Client: The target is the single-strand DNA-binding protein RPA1: MTTIDEAKNMRSGINVEGTVERKSEVRNVNTKAGSTVDVADAMLVDNGMEIKITLWAEDANNIQNGDKIKIENGYTNEFKGEVQLGKGKFGKLEKI

The starting antibody Fv, with heavy chain (HC) and light chain (LC) each numbered sequentially, is: VH: QLQLQESGPGLVKPSETLTLTCTVSGGSVDTEYTFWVWIRQPPGKGLEWIGHIYNGEPPNYNPSLKSRVTVSVDTSKNQFSLKLNSVAATDTALYYCAREISNPDRSGFDIWGQGTLVTVSS VL: QSALTQPASVSGSPGQSITISCTGTSSDIVKSNLVSWYQQHPGKAPELMIYKVSKRPSGVSDRFSGSKSGNTASLTISGLQAEDEADYYCSSLGSGRRIVFGGGTKLTVL

Predicted complex (target, then binder):
Amino acid sequence: MTTIDEAKNMRSGINVEGTVERKSEVRNVNTKAGSTVDVADAMLVDNGMEIKITLWAEDANNIQNGDKIKIENGYTNEFKGEVQLGKGKFGKLEKI
Amino acid sequence: QLQLQESGPGLVKPSETLTLTCTVSGGSVDTEYTFWVWIRQPPGKGLEWIGHIYNGEPPNYNPSLKSRVTVSVDTSKNQFSLKLNSVAATDTALYYCAREISNPDRSGFDIWGQGTLVTVSS
Amino acid sequence: QSALTQPASVSGSPGQSITISCTGTSSDIVKSNLVSWYQQHPGKAPELMIYKVSKRPSGVSDRFSGSKSGNTASLTISGLQAEDEADYYCSSLGSGRRIVFGGGTKLTVL
């Protein structure tokens, strides 16, 4: 398990836990395949550290502010200068 | 053992599109912890990162090339590809595909293809 | 156009130690633990020698070591041998998740 600040300096294989805060409204967006998917943004917070996360599909609807979650084998990217964490194709996100 | 082999044209005319393919053997392009990478080396010069893709995620590109470059994965053929639009003489280089591993224990470009020379000339 | 600065060349005699420097910005070196070093012999693809600043892949001689201090990463080769004559490149993960390479250093063994 890594700290949130350590995760910001990693690229993949990230194992992190925290509490969900400041979740956005769920949005429905178009996919490349012509269908739609739900998405929400939030912060993952632990020990005074925080990282932006993106919640897709069922996670966007099922995860709420105050939930404690674990991300295993997460992936980071950077958008408009901000590092964002997601589970990616190979990762897992679960309530703990 | 995982091996990588570049294929594509050795000669491309200016303003045309360069397409290269990297064939992965001894493993899958659909693999965790793995970035599929294109790097080039102009004759007598250093290494330049072109871009990479973590399968299932948007690619990242060298800002100097971003407007002209596309990297993609074809899992059915176990390949990944480079497309570079509107080539010029300055795009003449030895082109490598590579595997970058990235997990808590390991990192770096640990597997490279042998490289393929692409010349841009009239 | 390299974001990382390396000396163009270094030289040493067999048995000696040499150090190749790689200097970048705070975001490229100080904040990044993903500094790596590659050896390239003429006509060959690069080979990973050091990753995560100071770690060696399996099969790489313990004569090769890496470190960083401030904005500078260093590759040290001890017990210099003729086969170490090659070009050496550093690399790091920079801002925007882009990979940057140093300009390369030609090592000559005298």

Consultant: All structures and effects here come from computation, and none from experiment.

Client: The first variant is HC D to Y at position 30. The aspartate forms a salt bridge with target K89. What happens?

Consultant: Predicted affinity is lower than for the starting design. The tyrosine rests against target K89 and F90, but that contact probably cannot make up for the lost charge pair.

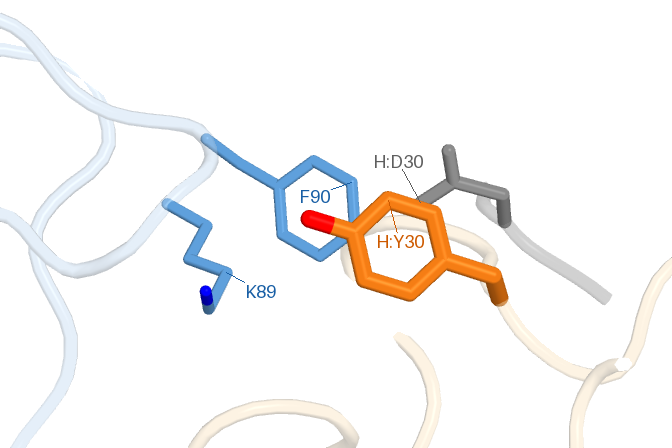
HC D to Y at position 30 beside target K89 and F90, with the old side chain gray, the new one orange and target residues blue. These views use one predicted model apiece and draw its polar contacts as dashes; the text counts only contacts that most of the models share.

Client: What about HC S to Y at position 102? The serine's backbone hydrogen-bonds to target S12.

Consultant: Predicted affinity is much higher, and this becomes the current lead. The tyrosine lies against target R11 and S12 and hydrogen-bonds to the R11 backbone. The ring likely fills space that serine leaves open. Elsewhere, LC R97 gains a salt bridge with target E78, while HC H52 loses its bond to target R11.

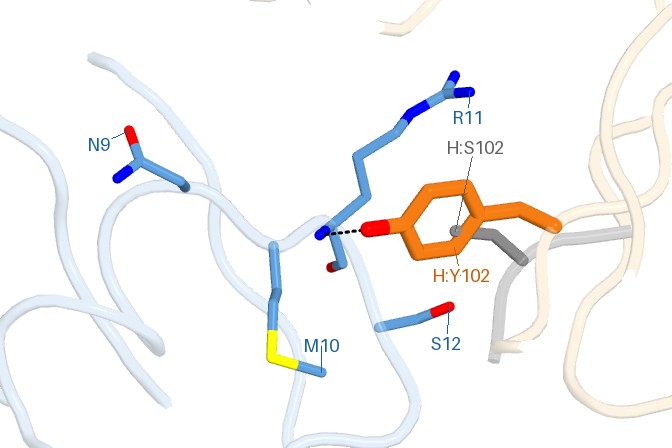
HC S to Y at position 102, with target N9, M10, R11 and S12.

Client: And LC G to H at position 96, where the glycine backbone hydrogen-bonds to target E78?

Consultant: The predicted effect is negative relative to the current lead. Histidine keeps that bond and adds another to target E78, but LC R97 loses its salt bridge there, and both LC R97 and HC N60 lose contact with target N77. The local gain seems to come at the neighbors' expense.

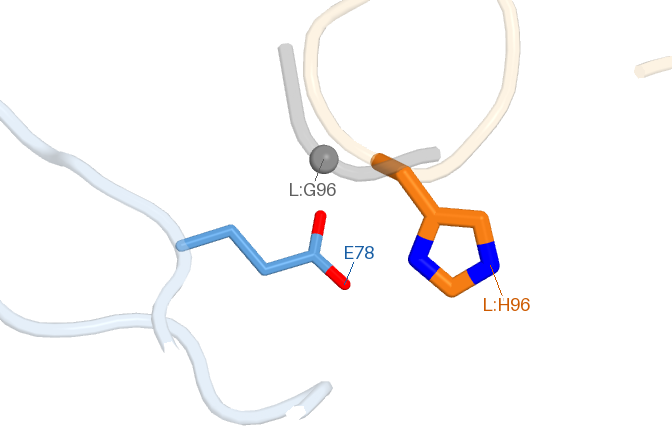
LC G to H at position 96, with target E78.

Client: Next is LC R to L at position 97. The arginine hydrogen-bonds to target T76 and the M10 backbone, touches N77 and pairs with E78.

Consultant: Predicted affinity is much lower. Leucine sits against target T76, N77 and V83, but its side chain offers neither hydrogen bonds nor charge, and LC G96 loses its bond to target E78. Nonpolar contact appears to be a poor substitute for arginine's long polar reach.

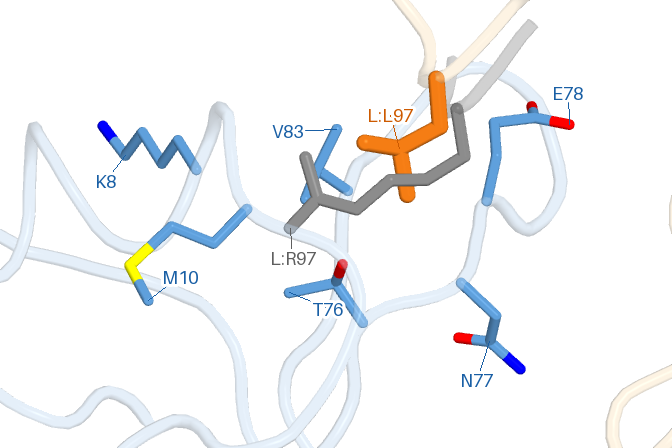
LC R to L at position 97, with target K8, M10, T76, N77, E78 and V83, and the old binder overlaid on the new pose.

Client: Suppose we combine HC Y to G at position 54 with HC G to K at position 56. The tyrosine contacts target S12, Y75 and F90; the glycine only grazes target K89.

Consultant: The predicted effect is strongly negative. No reliable binding arrangement emerges, so new contacts cannot be described. Removing a well-seated ring is a plausible cause, but the lysine may contribute too.

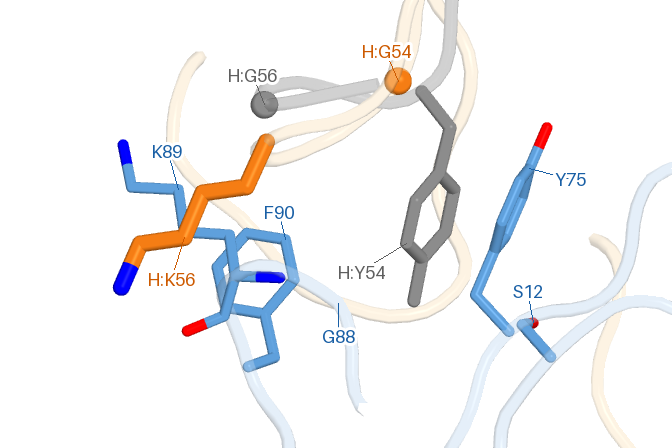
HC Y to G at position 54 and G to K at position 56, overlaid on the earlier design's pose, with target S12, Y75, G88, K89 and F90.

Client: How does HC Y to N at position 33 fare? That tyrosine rests on target G13.

Consultant: It has higher predicted affinity and becomes the current lead, keeping HC Y102. Asparagine hydrogen-bonds to target S12, which suggests that a small polar group suits this spot on the target loop better than a bulky ring.

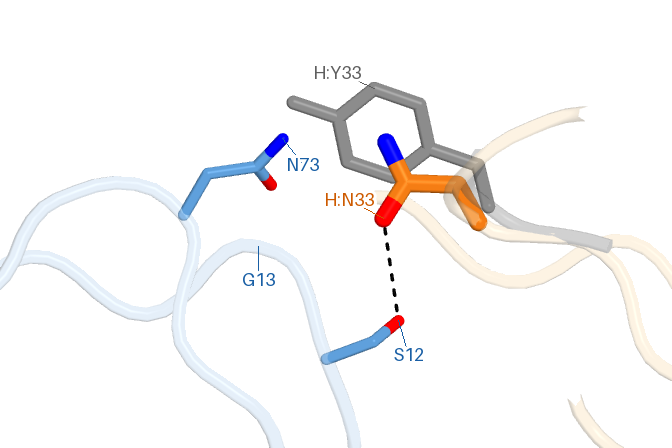
HC Y to N at position 33, with target S12, G13 and N73.

Client: Take HC N to P at position 55 with HC Y to S at position 102. The asparagine brushes target K89 and F90. The tyrosine contacts target M10, R11 and S12 and bonds to the R11 backbone.

Consultant: Together they give lower predicted affinity. Proline meets target F90, while serine makes only a backbone hydrogen bond to target S12. Given the earlier single mutation at HC position 102, losing the ring is the likely cost. Proline's own effect is unresolved.

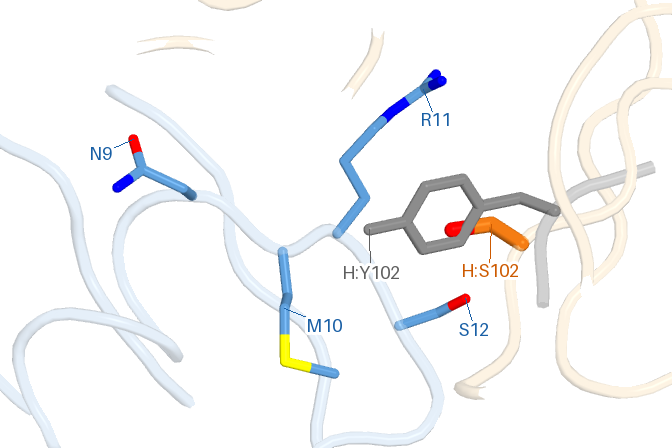
HC Y to S at position 102, with target N9, M10, R11 and S12.

Client: What of HC Y to W at position 54 plus LC S to G at position 95? The tyrosine sits against target S12, Y75 and F90, and the serine hardly reaches target E78.

Consultant: Predicted affinity is far lower, with no dependable model of the complex. Tryptophan may be too large for the site, or glycine may loosen the LC loop; this variant cannot separate the two.

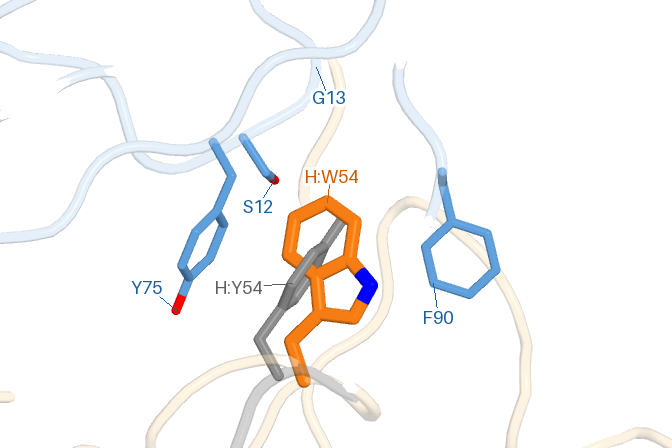
HC Y to W at position 54, with target S12, G13, Y75 and F90.

Client: HC E100 forms a salt bridge with target R11. What does E to D at position 100 do?

Consultant: Its predicted effect is negative. The salt bridge survives, and HC N33 gains a bond to the target G13 backbone, so the contacts do not explain the result. Perhaps the shorter side chain meets the arginine with poorer geometry.

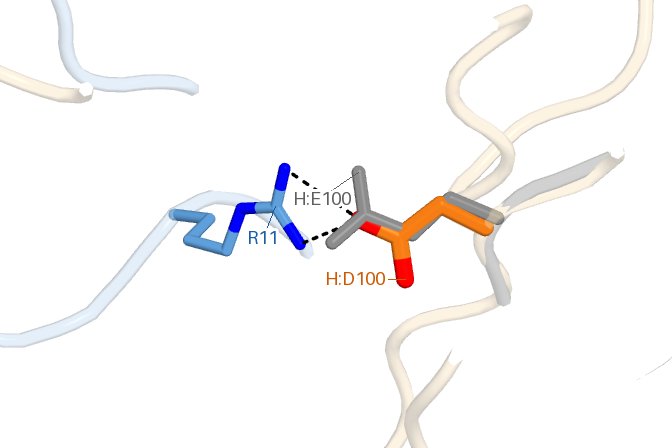
HC E to D at position 100, with target R11.

Client: And LC L to R at position 34? The leucine makes only glancing contact with target R11.

Consultant: Predicted affinity comes out lower. The arginine merely skims target M10. HC N33 switches partners, and the hydrogen bonds from HC N60 to target N77 and LC G96 to target E78 disappear. A long positive side chain near target R11 may unsettle the surrounding fit.

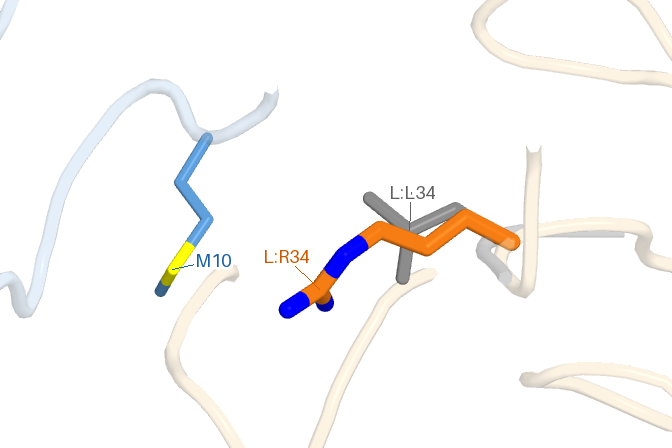
LC L to R at position 34, with target M10 and the old binder overlaid on the new pose.

Client: Another variant pairs HC Y to W at position 54 with HC N to D at position 60. The tyrosine touches target S12, Y75 and F90, and the asparagine hydrogen-bonds to target N77.

Consultant: The predicted effect is strongly negative, and the binder cannot be placed with confidence. Both tryptophan variants behave this way, which casts suspicion on the larger ring, though each carries a second mutation.

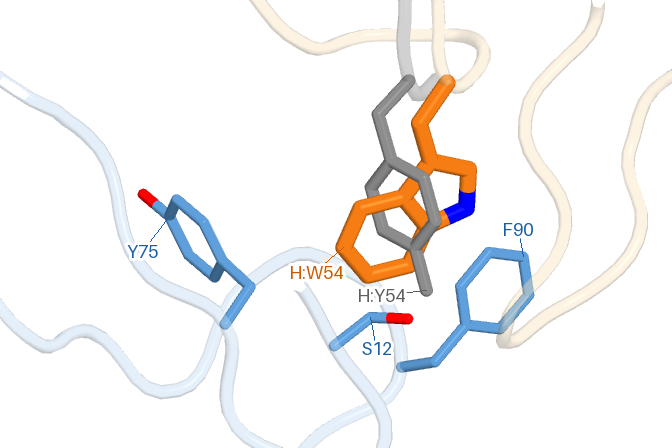
HC Y to W at position 54, with target S12, Y75 and F90.

Client: What about LC R to N at position 97? In the current lead, the arginine bonds to target T76 and the M10 backbone and touches N77.

Consultant: That gives much lower predicted affinity. Asparagine still bonds to target T76 and touches R11, but the M10 bond is gone. HC E100 also loses its salt bridge, and HC F35 leaves target Y75. As with leucine, the replacement probably lacks the length and charge this site favors.

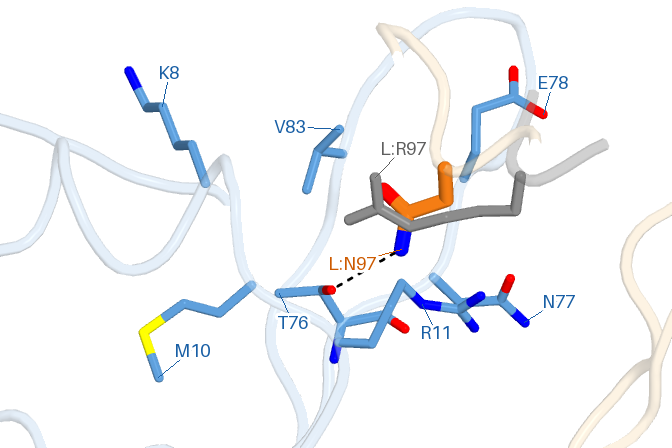
LC R to N at position 97, with target K8, M10, R11, T76, N77, E78 and V83.

Client: Consider HC D to T at position 30. The aspartate now touches target F90 as well as pairing with K89.

Consultant: Predicted affinity is far lower. Threonine loses the salt bridge and scarcely reaches target F90. Together with the tyrosine variant, this points to a preference for negative charge opposite target K89.

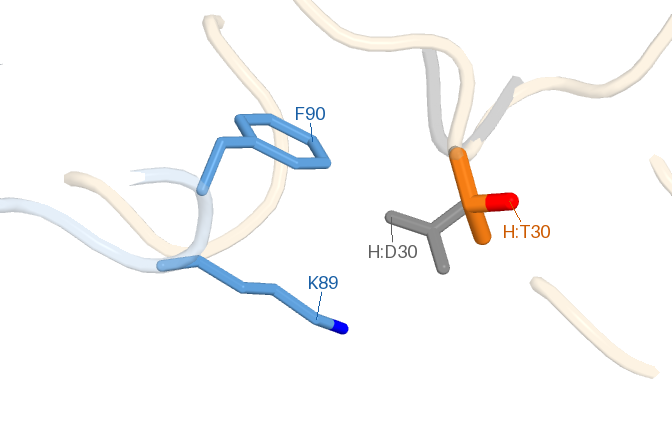
HC D to T at position 30, with target K89 and F90.

Client: How about HC F to Q at position 35, where the ring lies against target R11 and Y75?

Consultant: There is a large negative predicted effect. Glutamine keeps contact with target R11 but loses Y75. HC Y102 loses its bond to the target R11 backbone, and LC R97 ends up near that arginine's like charge. The ring probably helps organize this central region.

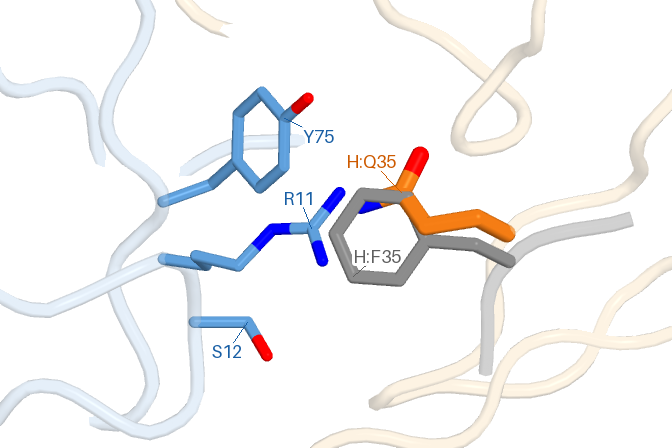
HC F to Q at position 35, with target R11, S12 and Y75.

Client: Next come HC N to L at position 55 and HC P to K at position 104 together. The asparagine lightly brushes target K89 and F90; the proline has no consistent target contact.

Consultant: The predicted effect is positive, and both mutations join the current lead. Leucine settles against target K89 and F90, while the new lysine makes no lasting contact. Nonpolar contact with that target ring and lysine stem is a plausible reason, but neither mutation is tested alone.

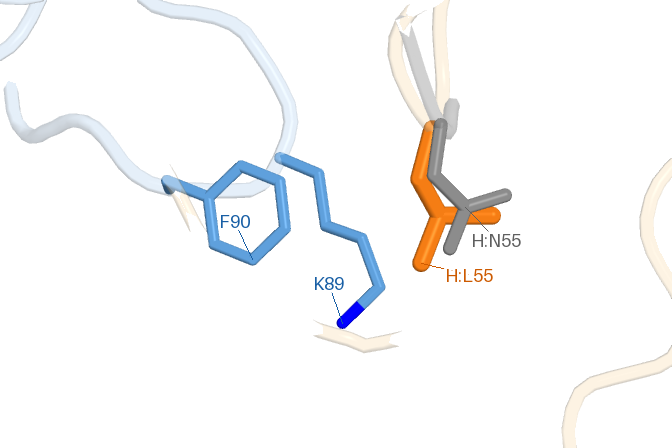
HC N to L at position 55, with target K89 and F90.

Client: What happens with HC E to K at position 100 and LC L to Y at position 93? The glutamate pairs with target R11, and the leucine leans on the same residue.

Consultant: Predicted affinity is much lower, and no trustworthy pose results. The reversed charge may repel target R11, and the tyrosine may crowd it, but their shares are unknown.

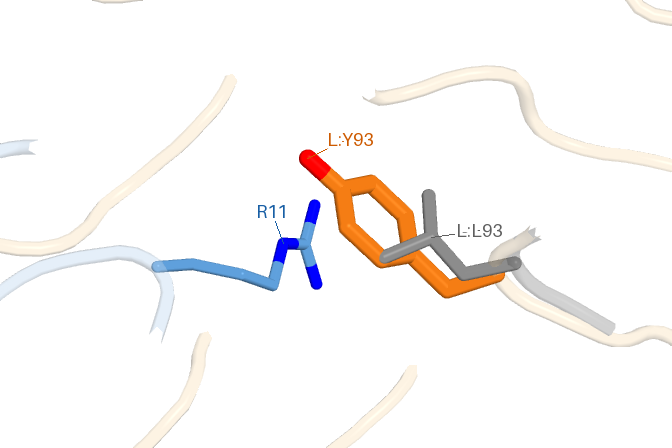
LC L to Y at position 93, overlaid on the earlier design's pose, with target R11.

Client: And HC Y to K at position 102 with LC R to I at position 97? The tyrosine touches target R11 and bonds to its backbone. The LC arginine bonds to the side chain and backbone of target T76 and contacts N77.

Consultant: The predicted effect is strongly negative. Both replacements touch target R11, and their backbones make hydrogen bonds, lysine's to target S12 and isoleucine's to target R11. However, the bonds to target T76 and the HC E100 salt bridge vanish. Earlier variants suggest that both mutations could contribute.

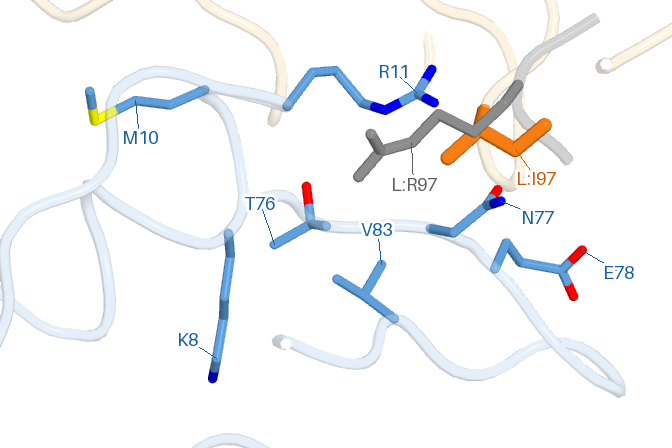
LC R to I at position 97, with target K8, M10, R11, T76, N77, E78 and V83.

Client: Which design is best overall?

Consultant: It carries four HC mutations: Y to N at position 33, N to L at position 55, S to Y at position 102 and P to K at position 104. Its predicted affinity is much higher than the starting design's, and its interface is modelled with confidence. The sequence is: VH: QLQLQESGPGLVKPSETLTLTCTVSGGSVDTENTFWVWIRQPPGKGLEWIGHIYLGEPPNYNPSLKSRVTVSVDTSKNQFSLKLNSVAATDTALYYCAREIYNKDRSGFDIWGQGTLVTVSS VL: QSALTQPASVSGSPGQSITISCTGTSSDIVKSNLVSWYQQHPGKAPELMIYKVSKRPSGVSDRFSGSKSGNTASLTISGLQAEDEADYYCSSLGSGRRIVFGGGTKLTVL

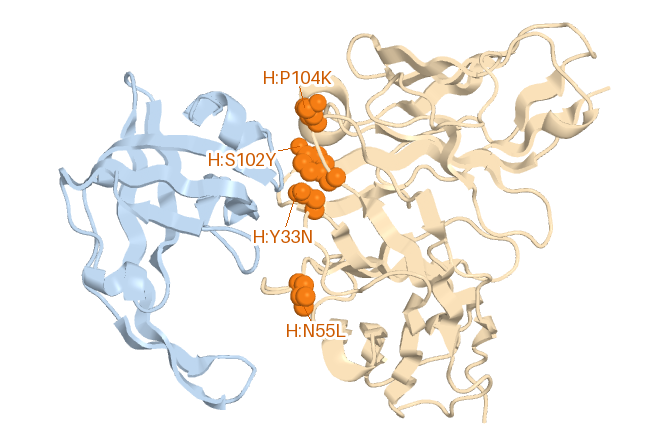
The whole final complex, with the target pale blue, the binder pale orange and side chains that differ from the start as orange spheres.

Client: So what does this target want from a binder?

Consultant: The predictions favor surrounding target R11 with a full-length acidic side chain at HC E100, aromatic rings at HC F35 and Y102, and nonpolar contact from LC L93. Beside target S12 and G13, they favor the small polar HC N33. Target K89 prefers the negative charge of HC D30, and the region around target T76 prefers the long, positive, hydrogen-bonding LC R97. HC Y54 and L55 appear to suit the patch around target F90, although that evidence comes only from paired mutations.

They argue against removing those charges, shortening HC E100, giving up the rings at HC positions 35 and 102, or resizing HC Y54, and against arginine at LC position 34. An added hydrogen bond, as with LC H96, can still mean lower predicted affinity when neighboring contacts are lost.